The binder covers a stretch of aralkylamine N-acetyltransferase from Stomoxys calcitrans where several loops meet the ends of helices and a few strands. This surface mixes aromatic and aliphatic side chains with exposed backbone and positively charged arginines. The binder is a helical miniprotein of 66 residues, with a loop joining its first two helices.

Target sequence: MERDSEAKPLNHDNLEIRIIQTKDVDKAVNFLMEYFFPNTPLSVAENKPTAENALEIRQCIETYGCSIMALEGDEIVGVCTASPKTRASIEEYFVEADKLGKTNRYGQILRLVGEVNRGAAIFDHYGVENILCLYQAAVAPSHGGRNIATRMTQELMRLAKNWNYQVLSMDCSCHYSARVCERLGMECLNTIAYDTYRNDSGEVIFKPPFPHVAMKTYAKRL

Starting binder sequence: MDEFDFYFYLYQYFSNFADYDEEFYENMKQFIEQLYEDGIISEEEYERYMKLVQKWQQEYRDNQKQ

Computed backbone of the complex, before any changes:
Amino acid sequence: MERDSEAKPLNHDNLEIRIIQTKDVDKAVNFLMEYFFPNTPLSVAENKPTAENALEIRQCIETYGCSIMALEGDEIVGVCTASPKTRASIEEYFVEADKLGKTNRYGQILRLVGEVNRGAAIFDHYGVENILCLYQAAVAPSHGGRNIATRMTQELMRLAKNWNYQVLSMDCSCHYSARVCERLGMECLNTIAYDTYRNDSGEVIFKPPFPHVAMKTYAKRL
Amino acid sequence: MDEFDFYFYLYQYFSNFADYDEEFYENMKQFIEQLYEDGIISEEEYERYMKLVQKWQQEYRDNQKQ
């Protein structure tokens, strides 16, 4: 039976999506060091990943074993790290934001992520505890028209279900990653619009360029 | 990959993880235009960034068999 043609006509390619194995870790970390800009689109300063980010990426991949890569032949064209989303991990955003201070841009971003997650109330919403988060992710921009981000997210949903996670979640700071979630029928549980988000002095502090308008938390029961 | 040595303005403000399509590439070009008009990037930088995005857009179009 060849009833999978709807998925194939959008990509005439040999794309392989698989779990990152020990032999792949260095390459996967290097890919994210090249293509993952951790504060996109919210930074007002240099946004390249740091050596500390590389350690965090490696630790996530090695600790949980839920991270995936997309390959065309020997070329990596996408990487997604994944880790459990827990009540504690949401509170850690606020702890780290407090350490950095209220005027530190990274701290401001962490607090926003914490707030969008707190308002999403994802655990209470689904009545579950086993949630996997698609976390640090990038697709090479030279590989457009192949739906790689959607295909990777869909594969992670399949894997997460097989690993007995009940929900897949993604926090989207940008318009385009939110579109991936919407295409996959993920539910938007909370939205914080940038132009209404104010610091303690009443100032709007996030002004990313068009078309980015809000931080959103998406999730889907698997 | 590293050969793109991609400038921070473009990636800093757009997306790491997307299904890149015609709208995405058009918005990137408009952003580069605005940076040049505002005097933030030089003419040489403008030309380099536009060529890169146009190359990506052409590869997208080739994949779509326009």

All structures and binding effects described here are inferred by computation; none is an experimental observation.

## Design 1: position 19

The first replacement is Asp19→Gly, in the binder's loop. The aspartate hydrogen-bonds to the target's backbone at Ile148, Ala149 and Thr150 and forms a salt bridge with its Arg183. Losing it leaves the predicted hold on the target much looser, and no reliable bound arrangement emerges. The carboxylate probably caps the exposed amides at the start of a target helix, which glycine cannot do.

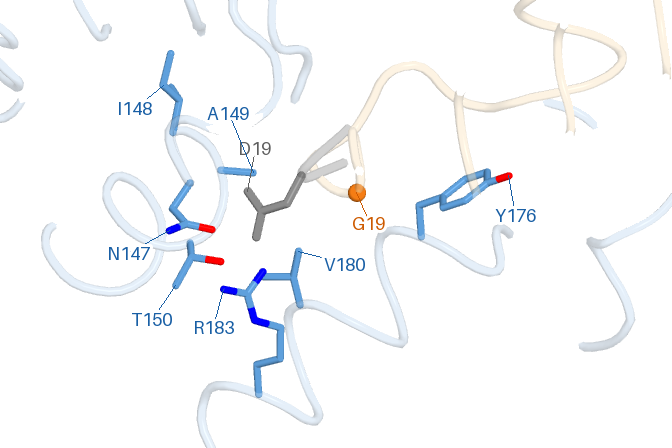
Asp19→Gly near the target's Ile148, Ala149, Thr150 and Arg183, with the old side chain in gray, the new in orange and target residues in blue. The close-ups each come from a single predicted structure, whose polar contacts are dashed; the discussion ignores those that don't recur across predictions.

## Design 2: positions 12 and 19

Gln12→Arg accompanies Asp19→Leu. The glutamine, in the binder's first helix, rests against the target's Asn47 and bonds through its backbone to Thr40; the aspartate holds the helix end just described. What the pair produces is much weaker predicted binding, with no dependable placement. Leucine also lacks the carboxylate, which could explain the result without any effect from the arginine.

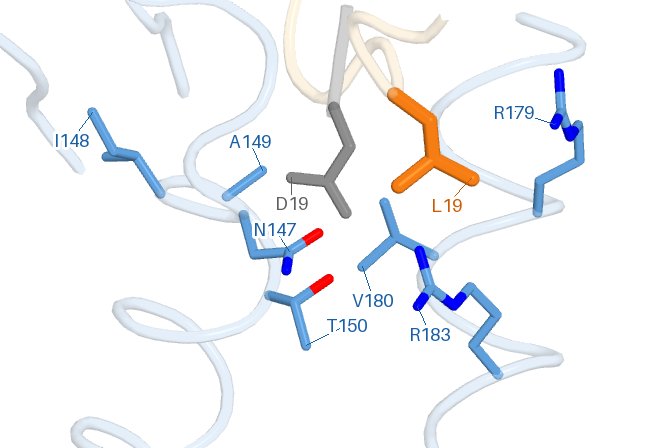
Asp19→Leu beside target residues Asn147 to Thr150 and Arg183.

## Design 3: position 4

Phe4→Val alters a first-helix residue with no lasting target contact. The binder is expected to bind about as before. Valine is equally uninvolved, which probably explains the indifference. Elsewhere, the salt bridge from the binder's Asp21 to the target's Arg183 disappears at no evident cost. The starting design remains the running best.

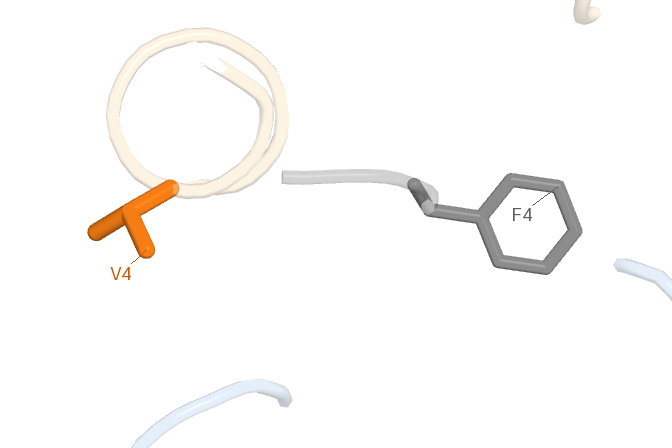
Phe4→Val, with the old binder laid onto the new pose and no target residue near enough to draw.

## Design 4: positions 11 and 31

Tyr11→Ile is paired with Phe31→Trp. The tyrosine lies against the target's Phe37 and Pro141 and bonds through its backbone to Thr40, while the second-helix phenylalanine touches the target's Pro209. Predicted affinity roughly matches the running best. Tryptophan keeps the proline contact, as suits another flat ring, but isoleucine makes no stable contact. Unless the effects cancel, Tyr11 contributes little. Neither replacement is kept.

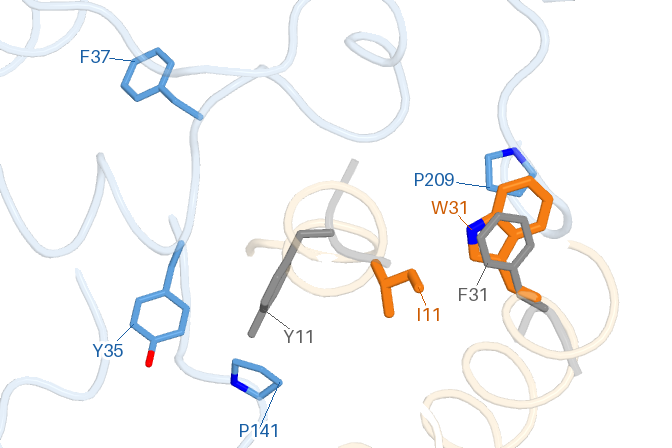
Tyr11→Ile and Phe31→Trp with the target's Tyr35, Phe37, Pro141 and Pro209.

## Design 5: positions 15 and 17

Ser15→Gly and Phe17→Gln both alter the binder's loop. The serine touches the target's Tyr176, and the phenylalanine sits in a target pocket lined by Cys80, Leu134, Ala137, Ala138, Val139, Ala149 and Met170. The pair likely disfavors complex formation strongly, and the model finds no convincing complex. A polar amide is a poor substitute for a ring in so hydrophobic a pocket, although added flexibility from glycine may share responsibility.

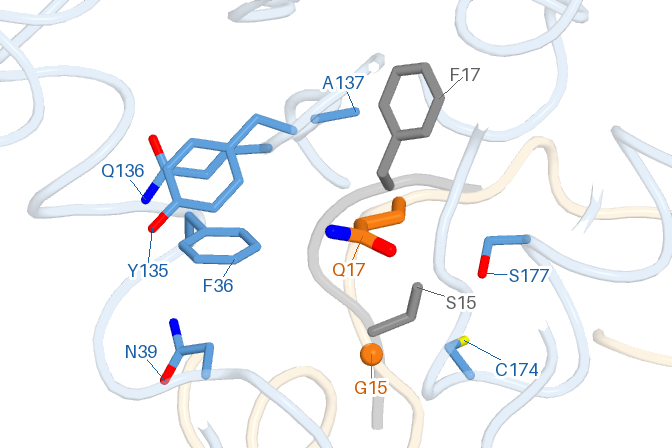
Ser15→Gly and Phe17→Gln near the target's Phe36, Ala137, Cys174 and Ser177.

## Design 6: positions 20 and 25

Tyr20→Phe comes with Tyr25→Arg. The binder's Tyr20 lies along target residues Val139 to Pro141 and hydrogen-bonds to the backbone of Val139 and Gly145; its Tyr25 bonds to the backbone of Pro141. The predicted binding outlook is strongly negative, and the binder cannot be placed with confidence. Both hydroxyls vanish and a flexible positive side chain replaces one ring, possibly undermining the fit against this target loop. The two effects cannot be separated.

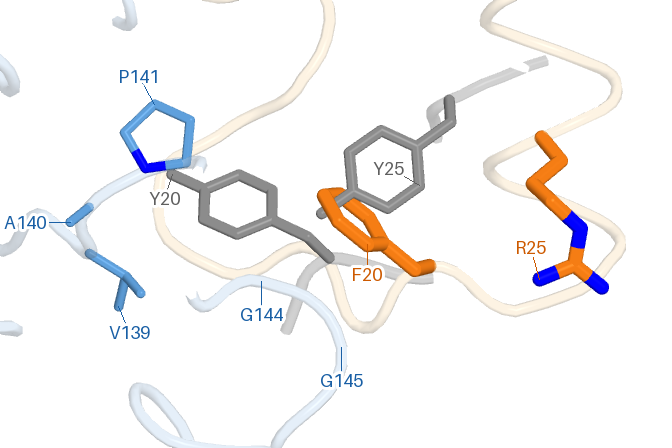
Tyr20→Phe and Tyr25→Arg beside the target's Val139, Pro141 and Gly145.

## Design 7: positions 4 and 20

Phe4→Leu changes the noncontacting first-helix position, and Tyr20→Leu removes the ring lying along the target's Val139 to Pro141. Together they leave the modelled hold looser than that of the running best. Leu4 stays clear of the target, while Leu20 gives up the tyrosine's contacts to touch Gly144 and bond with it backbone to backbone. Lost ring packing is the likelier cause. Since a complex still forms without this hydroxyl, Tyr25→Arg may have contributed to the larger loss in design 6.

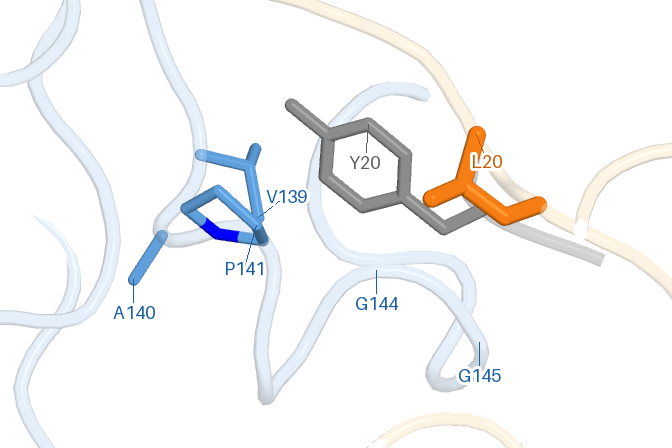
Tyr20→Leu with target residues Val139 to Pro141, Gly144 and Gly145.

## Design 8: positions 4 and 16

Phe4→Ile, again outside the interface, joins Asn16→Asp in the binder's loop. The asparagine touches the target's Phe36, Phe37 and Ala138 and hydrogen-bonds to the backbone of Phe37 and Val139. What results is essentially unaltered predicted binding, and neither replacement is retained. Aspartate keeps the Phe36 contact and the backbone-to-backbone bond with Val139, suggesting that the main chain matters more here than the side-chain amide.

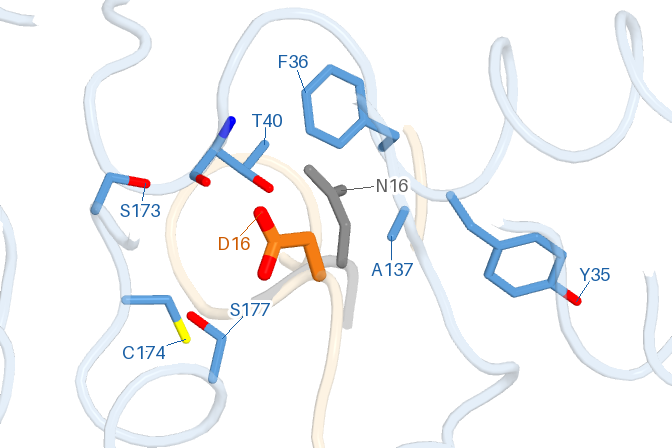
Asn16→Asp near the target's Tyr35, Phe36, Thr40 and Ala137.

## Design 9: position 24

Phe24→Glu replaces a second-helix ring that leans on the target's Tyr176. The binder is predicted to bind about as readily as before, so the running best stands. Glutamate still touches Tyr176 and adds a salt bridge to the target's Arg179. However, the binder shifts, gaining some first-helix contacts and losing others, so the new charge pair may merely offset losses.

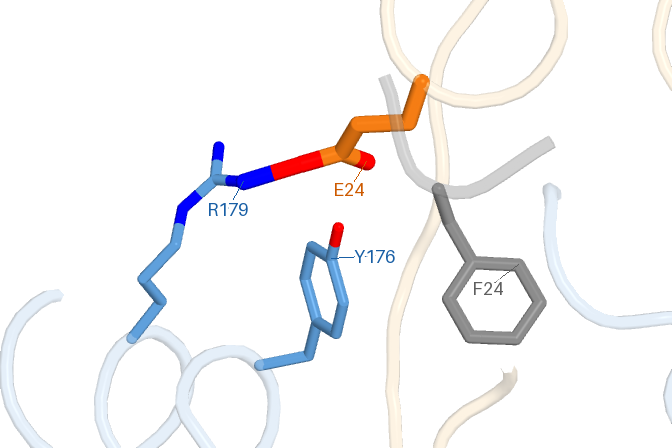
Phe24→Glu with the target's Tyr176 and Arg179.

## Design 10: positions 12 and 59

Gln12→Asn shortens the residue that meets the target's Thr40 and Asn47, and Glu59→His changes a third-helix residue that only grazes the target's Ser142. Computed affinity is about level with the running best. Asparagine merely brushes target residues Thr40 to Ser43, and histidine stays as marginal as glutamate. Neither original side chain appears essential, and the pair is set aside.

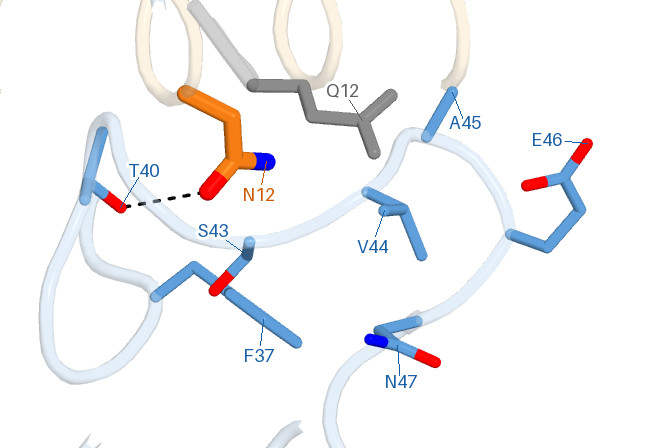
Gln12→Asn beside the target's Phe37, Thr40, Ser43 and Asn47.

## Design 11: position 60

Tyr60→Ala removes a third-helix ring that rests on the target's Gly144 and Gly145. The replacement likely favors complex formation, and this design becomes the running best. Alanine still touches Gly144, and the binder's Gln64 now reaches Gly145, although its Asp19 loses some packing. A small side chain may let the helix settle more comfortably against this glycine pair.

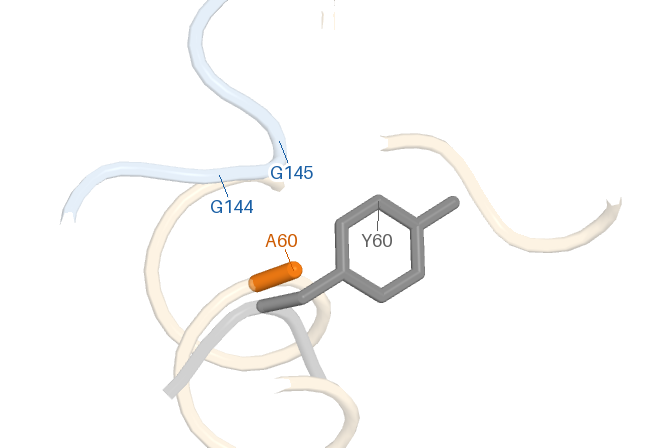
Tyr60→Ala against the target's Gly144 and Gly145.

## Design 12: positions 16 and 21

With Ala60 in place, Asn16→Leu and Asp21→Val alter the binder's loop. The asparagine contacts the target's Phe36, Phe37, Ala138 and Val139, and the aspartate now pairs with the target's Arg179. The predicted outlook for binding is sharply negative, with no trustworthy bound structure. Valine removes a charge suited to the nearby arginines, and its branching may strain the loop, but this design cannot apportion the loss between the replacements.

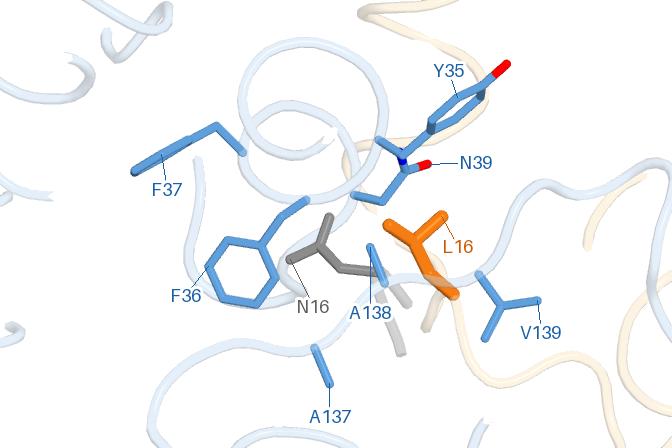
Asn16→Leu among the target's Phe36, Phe37, Ala138 and Val139.

## Design 13: positions 11 and 18

Tyr11→Val is combined with Ala18→Gly. In the running best, the tyrosine touches the target's Tyr35, Phe37, Thr40 and Pro141, and the loop alanine touches its Tyr176. The pair leaves the predicted hold tighter, and both replacements are carried forward. Valine rests on Thr40, while glycine makes only glancing contacts. The binder's Phe17 gains a backbone bond with the target's Ser177, and its Tyr25 bonds to the backbone of Gly144. Smaller residues may let the loop seat better, though neither can be credited alone.

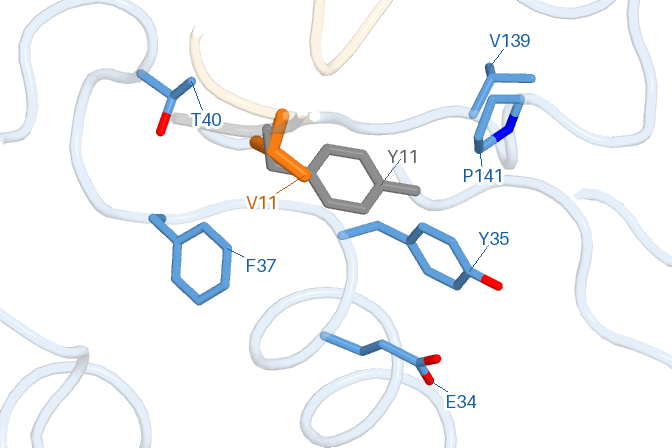
Tyr11→Val near the target's Tyr35, Phe37, Thr40 and Pro141.

## Design 14: position 59

Glu59→Tyr enlarges the third-helix residue that skims the target's Ser142. What it produces is little change in modelled binding, and it is not kept. Tyrosine lies against the target's His143 and Arg146 and hydrogen-bonds to the latter. These added contacts bring no evident benefit, perhaps because they lie at the rim, where water competes.

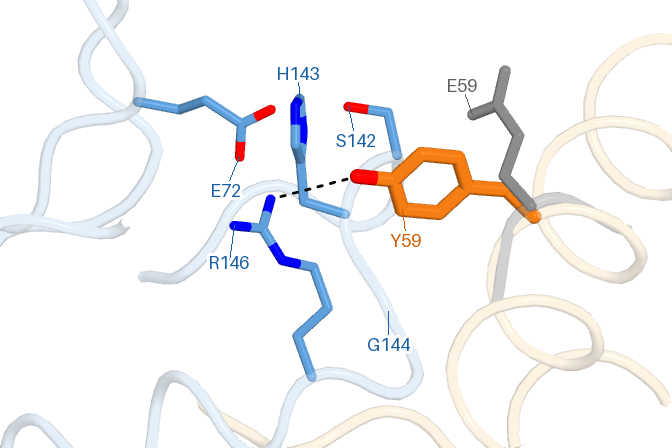
Glu59→Tyr beside the target's Ser142, His143 and Arg146.

## Design 15: positions 16 and 27

Asn16→Leu returns, this time with Asn27→His. The binder's Asn16 now touches the target's Phe36 and Ala138 and bonds to the backbone of Tyr35 and Val139; its Asn27, in the second helix, bonds to Tyr176. The binder is expected to bind much as before, leaving the running best unchanged. Leucine preserves the Val139 backbone bond and touches Pro141, while histidine keeps the Tyr176 bond and reaches the target's Phe210 and Pro211. Leucine's acceptability here points toward Asp21→Val as the problem in design 12, although the surrounding sequence differs.

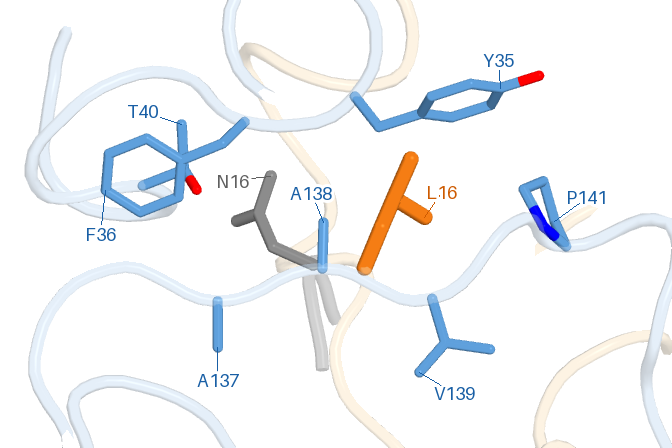
Asn16→Leu with the target's Tyr35, Phe36, Val139 and Pro141.

## Design 16: positions 10 and 57

Leu10→Ile and Gln57→Arg change residues in the binder's first and third helices, neither in regular contact with the target. Predicted affinity rises relative to the running best, and both are kept. The new residues also stay off the target. The binder's Tyr7 gains contacts with the target's Tyr35 and Pro141, while its Tyr20 loses the bond to Val139. An indirect adjustment of the helices is possible, but the contacts do not explain the gain.

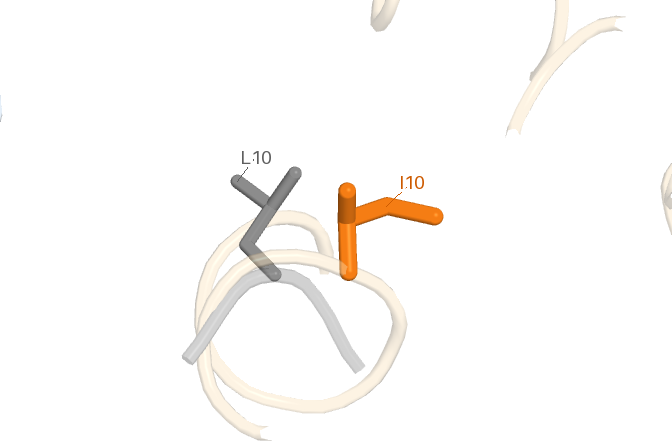
Leu10→Ile, with no target residue near enough to draw.

## What the target wants from a binder

Design 16 is the best overall, carrying Leu10→Ile, Tyr11→Val, Ala18→Gly, Gln57→Arg and Tyr60→Ala. Its interface is modelled with confidence, and its predicted binding is much stronger than that of the starting design.

Final binder sequence: MDEFDFYFYIVQYFSNFGDYDEEFYENMKQFIEQLYEDGIISEEEYERYMKLVQKWRQEARDNQKQ

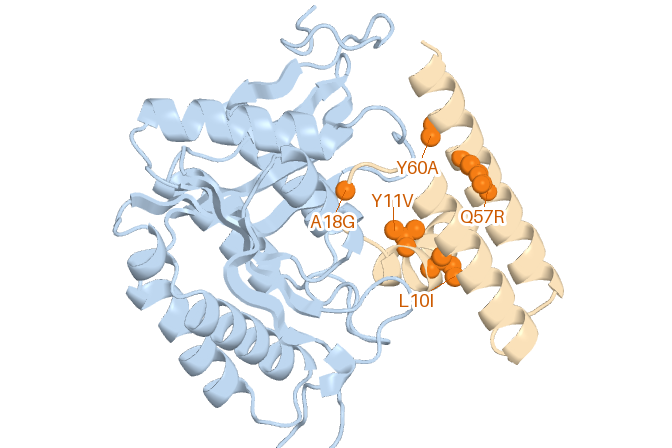
The final complex, with the target in pale blue, the binder in pale orange and side chains that differ from the start as orange spheres.

The predictions favor an interface carried by the binder's loop. The clearest requirement is aspartate at position 19, facing the target's helix end at Ile148 to Thr150 and its Arg183. Evidence from paired replacements also supports a hydrophobic ring at 17 for the pocket around the target's Leu134 and Met170, tyrosines at 20 and 25 along its Pro141 loop, and aspartate at 21 near its Arg179. Position 16 accepts several side chains in designs that retain its backbone bond to the target's Val139.

Around this core, the predictions favor less bulk: alanine at binder position 60 against the target's glycines, and valine at 11 together with glycine at 18. Ile10 and Arg57 are favored as a pair, for unclear reasons. Binder positions 4, 24, 27, 31 and 59 tolerate the replacements tried, and extra contacts there bring no clear predicted gain. The changes to avoid are those that strip the loop of its carboxylates, put a polar residue in the hydrophobic pocket, or give up the rings at 20 and 25.